Student: The target is a DUF2533 family protein from Paenibacillus thalictri, or possibly one domain of it: MDVRQAITDHTKKMNQHLEQFVELDALREQAIEKAIASCKAGQPFTVDEINRYTQLINEHAKQGISPLRKFVSAQMVEEFASR

The starting design is an antibody Fv: VH: QVQLVQSGAEVKKPGSSVKVSCKASGGSFSDDGFGWVRQAPGQGLEWVGSVDPDDGKANYARKFQGRVTITADKSSNIAYMELTSLRFEDTAVYYCARGDEGAKRRLGGYDDNALDVWGQGTTVTVSS VL: QSALTQPPSASGSPGQSVTISCTGTYNYGSYENYVSWYQQHAGKVPKLMIFEGKNRPSGVPDRFSGSKSGNTASLTVSGLQAEDEADYYCSSLDLWQLALVFGGGTKLTVL

Here is the predicted structure of the unmutated complex.
């Protein structure tokens, strides 16, 4: 058994898992920024895109060590935009 | 402004357990996580762990894994930290704190890195 | 897990500038690993001075500034005053462990 190859493979999987989280989280943040900007401009907005990424992030966290995110309501966007 | 008030000082023997409480008052409790940070005499700050009061999920520093349990009761606005199998080196001031960086990740992250509000600290002394 | 390394001490005279370093603040690809800075006077609870690398909470004077270059974050205290004498800690997230990490602290002395 090659212990060094097993350790290297484990580290590679952990890095790939975190990189996938980072990509999903960046897309979620872009969706949040869009929703807040629309809300501040008095335009219609939705949280559906935000929460699609939230769902994907939380499903991803079932497969390794990565952060969870909470679902976002339209009220939460409105409260944040009123700052 | 939210205020965090912690339970009083504790004196414990090695091998026993301690449970420290932290009550949040003023402002909203439910959207912010609770962190626990300790400081041994003459030493620096050390993160113990945190909990999300909405879903009860906790994260712990590796050195405490298996000895610490951090919980939150959203209905009473109280968080708890229980540390078991106490050792002399667990003597410290234990702070609860909550993050303001949740506003940057904004809507639903307790893993963010800024502890804006701190409790007064609870001194735990482990002595035989 | 990577430790955050700070010098154990720093000093300056009133009116001067002092910079405290914090090394080991690695990003995770495009994920910006922000650094926070805390001030702690003797016998007091810590106070957040800088969050998100450079932002100041309300009530923190603008003579406190934060920056980051590569894997080193810096806290600069300009116009040094006697009340700035305190311990200073950096912190960042260890995303591998979902754990917050503090530096060892820097004791700032005003001469």
């Amino acid at each position: 058994m090659d212990v060094r190859q097993a350790i290297t493979d484990h580290t590679k999987k952990m890095n790939q898992h975190l990189e996938q989280f980072v990509e999903l989280d960046a897309l979620r943040e872009q969706a949040i920024e869009k929703a807040i900007a629309s809300c501040k401009a008095g335009q219609p907005f939705t949280v559906d895109e935000i929460n699609r990424y939230t769902q994907l992030i939380n499903e991803h966290a079932k497969q390794g060590i990565s952060p969870l995110r909470k679902f976002v309501s339209a009220q939460m966007v409105e409260e944040f935009a009123s700052r | 402004q939210v205020q965090l008030v912690q339970s009083g000082a504790e004196v414990k023997k090695p091998g026993s357990s301690v449970k420290v409480s932290c009550k949040a008052s003023g402002g909203s409790f439910s959207d912010d996580g609770f962190g626990w940070v300790r400081q041994a005499p003459g030493q620096g700050l050390e993160w113990v762990g945190s909990v999300d009061p909405d879903d009860g999920k906790a994260n712990y520093a590796r050195k405490f894994q298996g000895r610490v349990t951090i919980t939150a009761d959203k209905s009473s606005n109280i968080a708890y930290m229980e540390l078991t199998s106490l050792r002399f080196e667990d003597t410290a001031v234990y702070y609860c704190a909550r993050g303001d960086e949740g506003a940057k990740r904004r809507l639903g992250g307790y893993d963010d890195n800024a502890l804006d509000v701190w409790g007064q600290g609870t001194t735990v002394t482990v002595s035989s | 897990q990577s430790a955050l390394t700070q010098p154990p001490s720093a000093s300056g005279s009133p009116g001067q500038s002092v910079t405290i370093s914090c090394t080991g603040t690695y990003n995770y690809g495009s994920y910006e690993n922000y650094v926070s800075w805390y001030q702690q006077h003797a016998g007091k609870v810590p106070k957040l001075m800088i969050f998100e690398g450079k932002n100041r909470p309300s009530g923190v004077p603008d003579r406190f500034s934060g920056s980051k270059s590569g894997n080193t974050a810096s806290l600069t205290v300009s116009g040094l005053q006697a009340e700035d004498e305190a311990d200073y800690y950096c912190s960042s997230l260890d995303l591998w462990q979902l754990a917050l990490v503090f530096g060892g602290g820097t004791k700032l002395t005003v001469l």

How does it sit?

Tutor: Every structure and binding outcome here is a computer prediction, with nothing measured. Numbering runs sequentially along each chain; H: marks heavy, L: light, and unprefixed residues are the target's.

From CDR-H3, H:Leu107 rests against helical Ile32, Met76 and Val77 and loop residue Val72. H:Asp52 and H:Asp54 in CDR-H2 form salt bridges with Lys70 in that loop. The light chain covers the helix from Met14 to Val22 and the loop from Ile65 to Pro67.

Student: The first step is H:R105P+R106K+G108Y, all in CDR-H3. H:Arg105 grazes Glu29, H:Arg106 has no steady contact, and H:Gly108 hydrogen-bonds to Lys70, backbone to backbone. Is the variant predicted to retain less affinity?

Tutor: No, about the same, so the start remains the running best. The pose shifts, and H:Tyr108 lies against Glu29, Ile32, Glu33, Ile36 and Phe80. That new packing may offset the lost Lys70 bond.

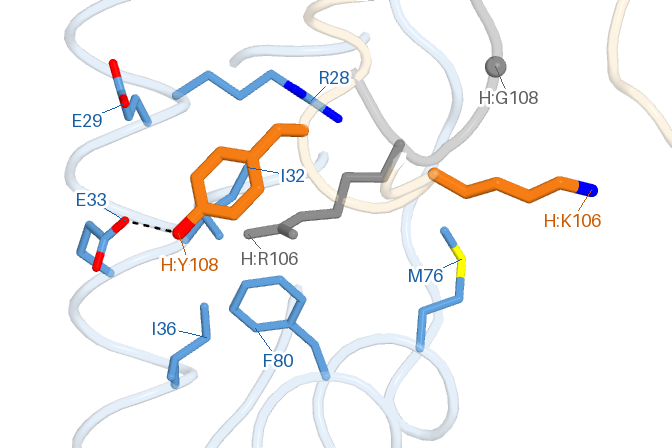
H:G108Y and H:R106K near Glu29, Ile32, Glu33 and Phe80, with old side chains gray, new ones orange and target residues blue. In every panel, a dashed line is a polar contact in that particular model; the text follows the consensus of the predictions, so the two can differ.

Student: Next is H:R105E+L107N+D111A. H:Arg105 skims Glu29, H:Leu107 fills the hydrophobic patch, and H:Asp111 pairs with Arg69. Should I expect binding to stay intact or change?

Tutor: Expect a change for the worse. No reliable pose emerges, so I can only suspect that polar asparagine suits the greasy patch poorly.

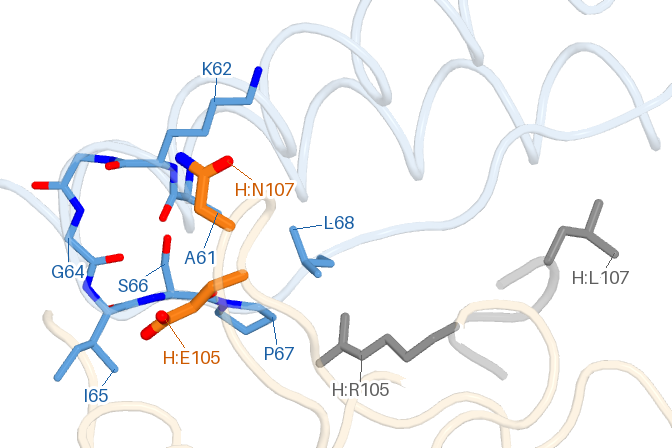
H:L107N and H:R105E laid onto the earlier pose, with target residues Ala61 to Leu68.

Student: In H:R105Y+L:Y28H+L:L98F, H:Arg105 brushes Glu29, CDR-L1's L:Tyr28 brushes Val22, and CDR-L3's L:Leu98 covers Ile65 to Pro67. Should it go into affinity maturation?

Tutor: No; it is predicted to undermine binding. The variant's placement is too uncertain for contacts to explain why.

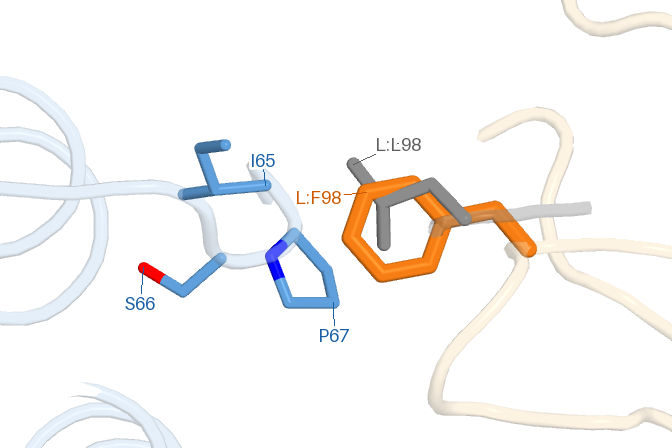
L:L98F beside Ile65, Ser66 and Pro67.

Student: Take H:G108S+L:Y31R+L:L98Y. H:Gly108 bonds to Lys70, L:Tyr31 in CDR-L1 lies on Phe21 and Val22, and L:Leu98 meets Ile65 to Pro67. Is it predicted to bind more strongly?

Tutor: No, more weakly, again without a dependable pose. Both aromatics tried at L:98 could be too bulky, but neither comes alone.

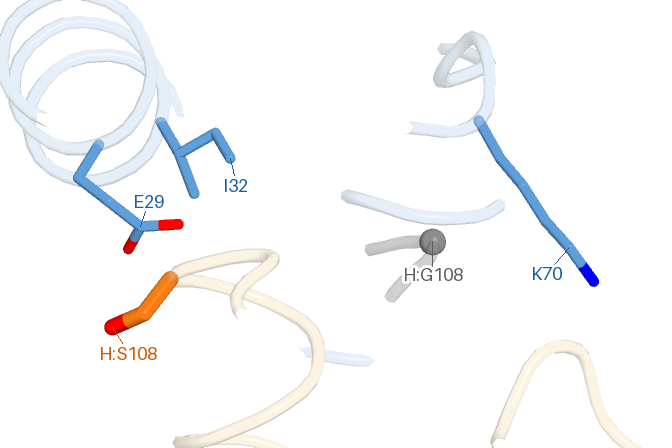
H:G108S laid onto the earlier pose, with Glu29, Ile32 and Lys70.

Student: L:L93F+W96R+L98I changes CDR-L3. L:Leu93 has no steady contact, L:Trp96 covers Met14, Asn15 and Leu18, and L:Leu98 sits on Ile65 to Pro67. Is it predicted to retain less affinity?

Tutor: No, far more, and it becomes the running best. L:Arg96 keeps Leu18, L:Ile98 keeps Ile65 and Ser66, and L:Phe93 makes no lasting contact. This reduced packing doesn't explain the gain. Elsewhere, H:Arg106 now pairs with Asp25 and Glu29, so the whole interface may settle differently.

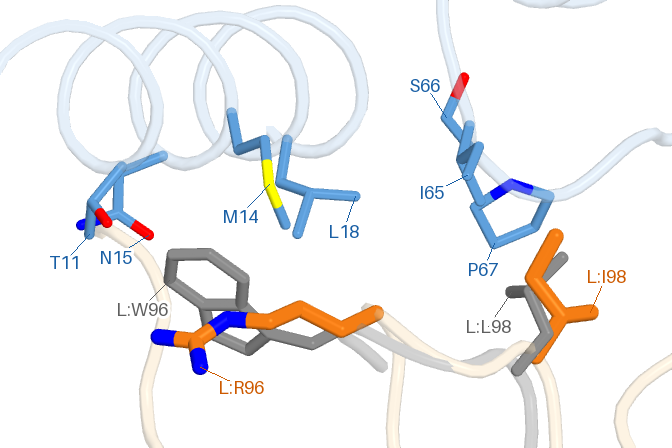
L:W96R and L:L98I near Met14, Leu18, Ile65 and Ser66.

Student: Now H:S30T+D54E+D111G. H:Ser30 in CDR-H1 holds nothing, H:Asp54 pairs with Lys70, and H:Asp111 with Arg69. Would binding stay intact or change?

Tutor: It is predicted to worsen. H:Glu54 touches Lys70 without a salt bridge, suggesting that reach matters as well as charge. H:Asp112 takes over Arg69, but H:Arg106 loses Asp25.

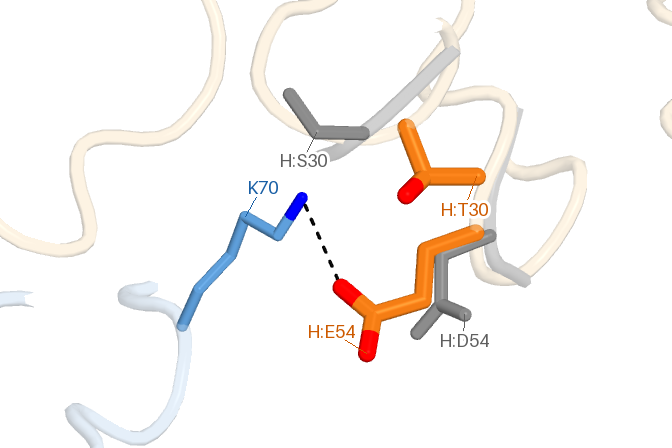
H:D54E and H:S30T beside Lys70.

Student: Consider H:R106Q+H:L107I+L:Y28I. H:Arg106 bridges Asp25 and Glu29, H:Leu107 fills its patch, now including Phe80, and L:Tyr28 rests on Asn15 and Leu18. Does it belong in affinity maturation?

Tutor: No; predicted binding falls sharply. Neutral H:Gln106 loses the acids, H:Ile107 misses Ile32 and Val77, and L:Ile28 trades Asn15 for Glu19. Lost charge pairing and a poorer hydrophobic fit could both contribute.

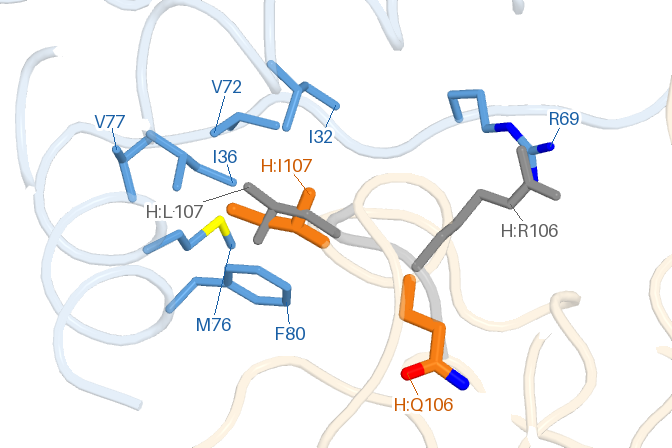
H:L107I and H:R106Q with Ile32, Arg69, Val72, Met76 and Phe80.

Student: With H:D54V+D55P+G109P, H:Asp54 starts paired with Lys70, H:Asp55 grazes it, and H:Gly109 grazes Arg69. Is stronger binding predicted?

Tutor: No, much weaker. H:Pro55 reaches Leu68, but Lys70 loses its salt bridges and its bond to H:Gly108. Valine cannot pair with a charge, and the prolines may distort their loops.

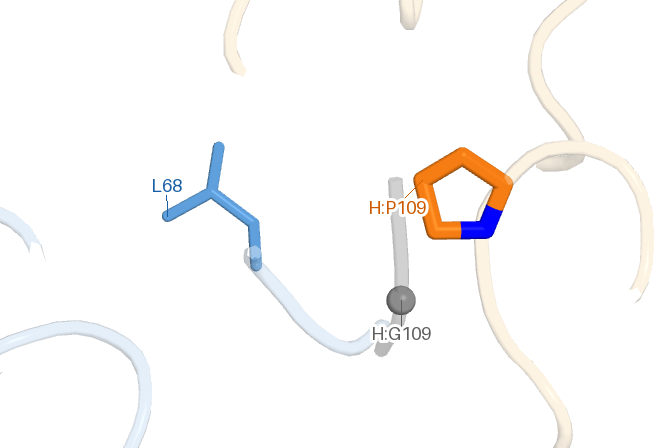
H:G109P, with target residue Leu68.

Student: What about H:G108S+L:L95W+L:R96N? H:Gly108 bonds to Lys70, L:Leu95 touches Pro67, and L:Arg96 touches Leu18. Is less affinity predicted?

Tutor: Yes, it is expected to retain less. L:Trp95 spreads over Leu18 and Ile65 to Pro67, but the pose shifts. H:Ser108 bonds to Arg28 and Arg69 instead, and H:Asp52 releases Lys70. The extra packing apparently cannot make up for that.

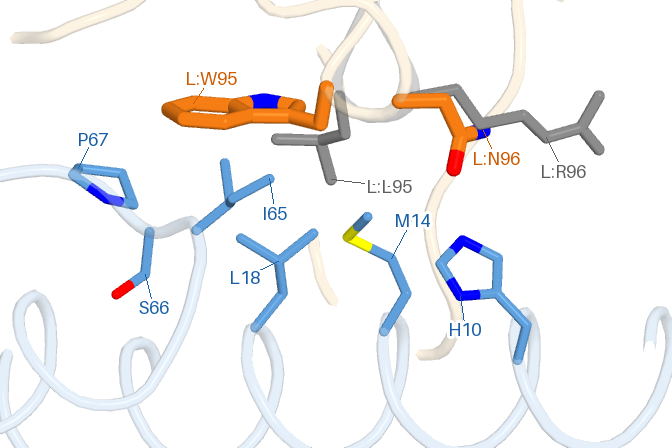
L:L95W and L:R96N near Met14, Leu18, Ile65 and Pro67.

Student: Then H:D52E+R106Y+L107G. H:Asp52 pairs with Lys70, H:Arg106 with Asp25 and Glu29, and H:Leu107 occupies the hydrophobic patch. Should I expect intact or altered binding?

Tutor: Expect it to be much worse. H:Glu52 keeps its salt bridge and H:Tyr106 finds Ile36 and Phe80, but H:Gly107 holds only a backbone bond to Arg28. Removing the leucine and abandoning the acids are plausible causes.

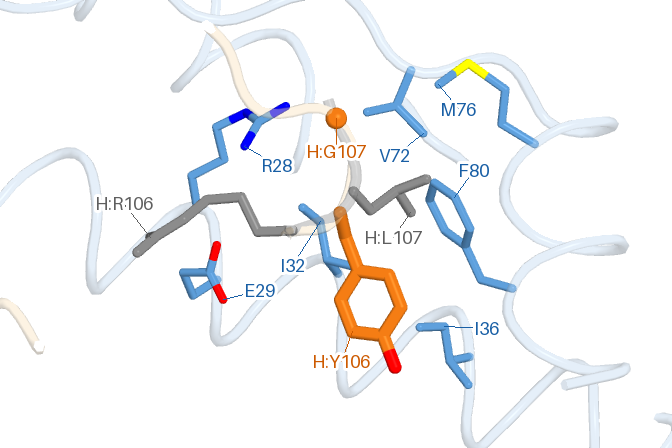
H:L107G and H:R106Y with Arg28, Ile32, Ile36, Met76 and Phe80.

Student: In H:G102Q+H:G109R+L:I98N, CDR-H3's H:Gly102 has no steady contact, H:Gly109 skims Arg69, and L:Ile98 sits on Ile65 and Ser66. Should it go into affinity maturation?

Tutor: Yes; it is predicted to boost binding and becomes the running best. H:Arg109 forms salt bridges with Asp25 and Glu29, despite positive Arg28 and Arg69 nearby, while H:Arg106 gives up Asp25. H:Gln102 holds nothing and L:Asn98 only brushes the loop. The arginine is the likeliest contributor, though it isn't isolated.

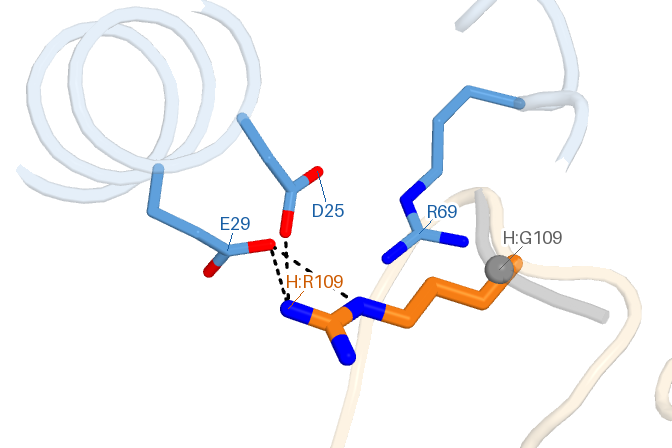
H:G109R with Asp25, Glu29 and Arg69.

Student: H:G33D+N113G+L115M alters one CDR-H1 residue and two in CDR-H3, none steadily touching the target. Is it predicted to bind more strongly?

Tutor: No, far more weakly. H:Asp33 grazes Lys70, H:Asp54 loses its bridge there, and H:Arg109 swaps Asp25 for Glu33. The replaced residues may help shape the contacting loops.

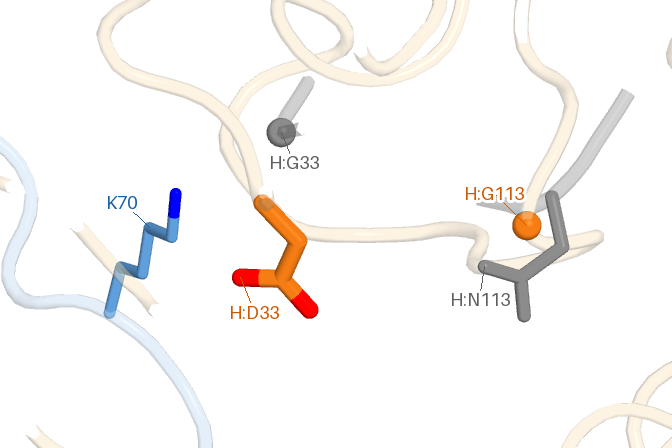
H:G33D and H:N113G, with Lys70.

Student: Next, H:D54Y+L:Y28V+L:Y31R. H:Asp54 pairs with Lys70, L:Tyr28 hydrogen-bonds to Asn15 and lies on Leu18, and L:Tyr31 covers Phe21 and Val22. Would it retain less affinity?

Tutor: Yes, far less by prediction, with no trustworthy pose. Giving up a salt bridge and aromatic packing together may be too much.

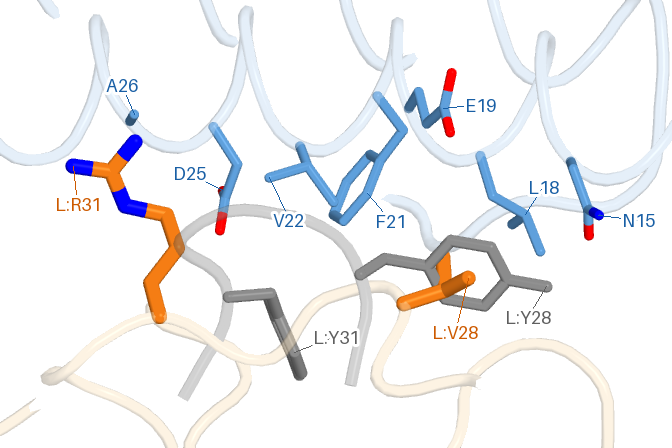
L:Y28V and L:Y31R along Asn15, Leu18, Phe21 and Val22.

Student: Take H:G108Y+L:Y26L+L:F93L. H:Gly108 bonds to Arg28 and Lys70, CDR-L1's L:Tyr26 holds nothing, and L:Phe93 now touches Pro67. Should I expect binding to hold or change?

Tutor: Expect a large change for the worse. H:Tyr108 meets Ile32, Glu33 and Phe80 but loses the backbone bonds. L:Leu93 leaves Pro67, and L:Tyr28 loses its Asn15 bond. Since H:G108Y is tolerated in the first step, its setting or the light-chain mutations may be responsible.

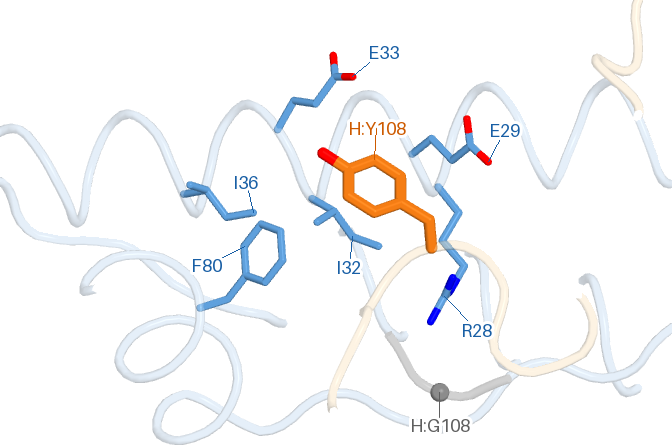
H:G108Y among Arg28, Ile32, Glu33 and Phe80.

Student: For H:R105F+L:Y28G+L:F93Y, H:Arg105 brushes Phe80, L:Tyr28 holds Asn15 and Leu18, and L:Phe93 meets Pro67. Is it one for affinity maturation?

Tutor: No; it is predicted to undermine binding severely. H:Phe105 gains Met76 and Phe80, and L:Tyr93 keeps Pro67, but L:Gly28 merely grazes Val22 and H:Arg109 loses Asp25. The missing tyrosine ring is a likely cost.

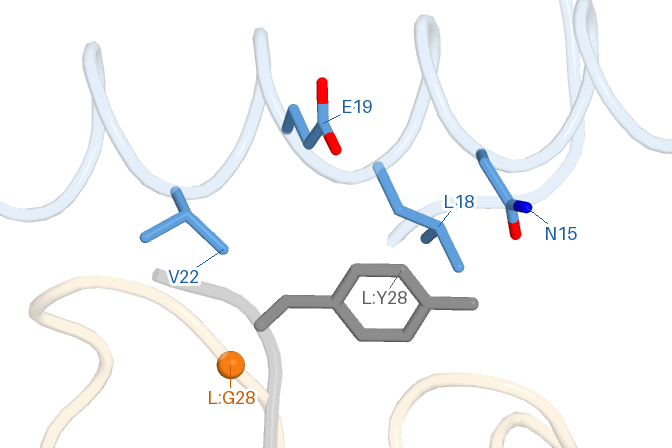
L:Y28G beside Asn15, Leu18, Glu19 and Val22.

Student: In H:E101W+H:Y110G+L:S30I, H:Glu101 skims Arg83, H:Tyr110 lies along Leu68, Arg69 and Lys70, and L:Ser30 skims Val22 and Ala26. Is stronger binding predicted?

Tutor: No, much weaker. H:Gly110 scarcely reaches Arg69, and the other new residues find no steady partner. H:Leu107 loses Val72 and H:Arg109 loses Asp25, so the tyrosine may also brace CDR-H3.

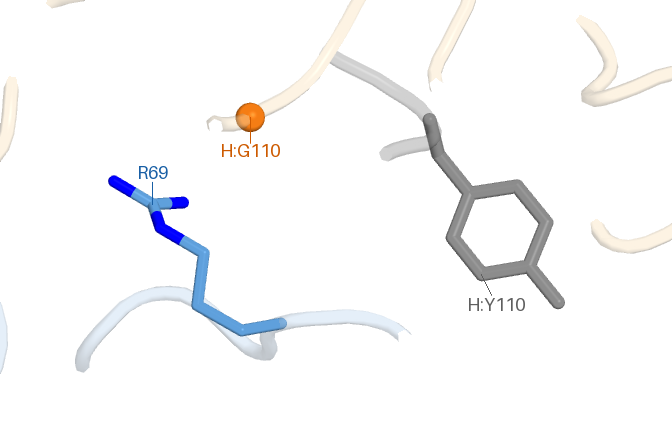
H:Y110G beside Arg69.

Student: Consider H:D111T+L:Y31R+L:R96Y. H:Asp111 now has no steady contact, L:Tyr31 covers Phe21 and Val22, and L:Arg96 brushes Leu18 and Ile65. Is it predicted to retain less affinity?

Tutor: Yes, far less. The pose shifts and L:Tyr96 rests on Leu18. L:Arg31 leaves the hydrophobic pair and bridges Asp25, close to like-charged Arg69, while H:Arg109 loses Asp25. The introduced arginine may simply displace an existing partner while sacrificing packing.

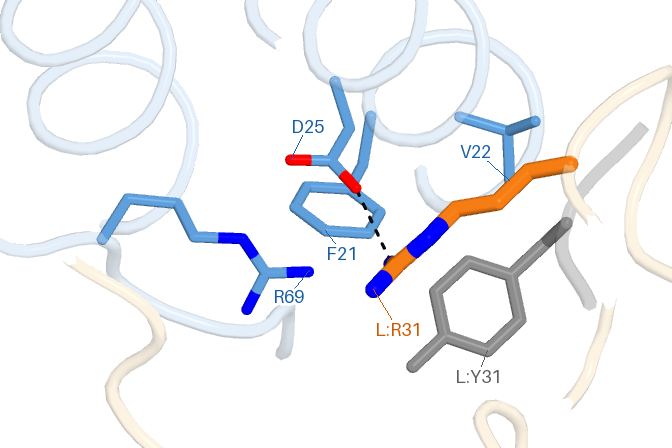
L:Y31R with Phe21, Val22, Asp25 and Arg69.

Student: Which design comes out best overall?

Tutor: The one carrying H:G102Q+G109R and L:L93F+W96R+L98N. It is predicted to bind far better than the start, with moderate confidence in its interface: VH: QVQLVQSGAEVKKPGSSVKVSCKASGGSFSDDGFGWVRQAPGQGLEWVGSVDPDDGKANYARKFQGRVTITADKSSNIAYMELTSLRFEDTAVYYCARGDEQAKRRLGRYDDNALDVWGQGTTVTVSS VL: QSALTQPPSASGSPGQSVTISCTGTYNYGSYENYVSWYQQHAGKVPKLMIFEGKNRPSGVPDRFSGSKSGNTASLTVSGLQAEDEADYYCSSFDLRQNALVFGGGTKLTVL

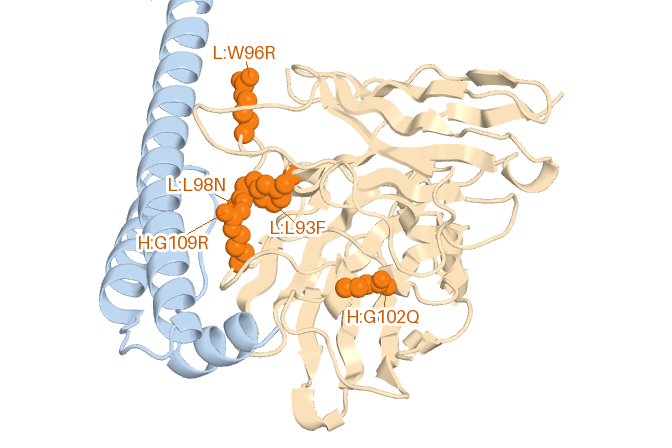
The final complex, with the target pale blue, the binder pale orange and side chains that differ from the start as orange spheres.

Student: What does this target want from a binder?

Tutor: Every mutation comes in a group, so individual preferences are inferences. The predictions favor leucine at H:107 against Ile32, Val72, Met76, Val77 and Phe80, and arginine at H:109 for Asp25 and Glu29. Around Lys70, they favor aspartates at H:52 and H:54, glycine at H:108 for backbone bonding, and tyrosine at H:110 along the loop.

In the light chain, they favor tyrosines at L:28 and L:31 on the helix from Asn15 to Val22, with hydrophobic L:Phe93 and L:Leu95 at Pro67. Large hydrophobic side chains appear unnecessary at L:96 and L:98.

They disfavor shrinking H:Leu107 or making it polar, stripping the contacting tyrosines, putting arginine at L:31, and gaining packing at the expense of the Lys70 or Asp25 pairings. Even residues away from the target deserve caution, since they may hold the binding loops in shape.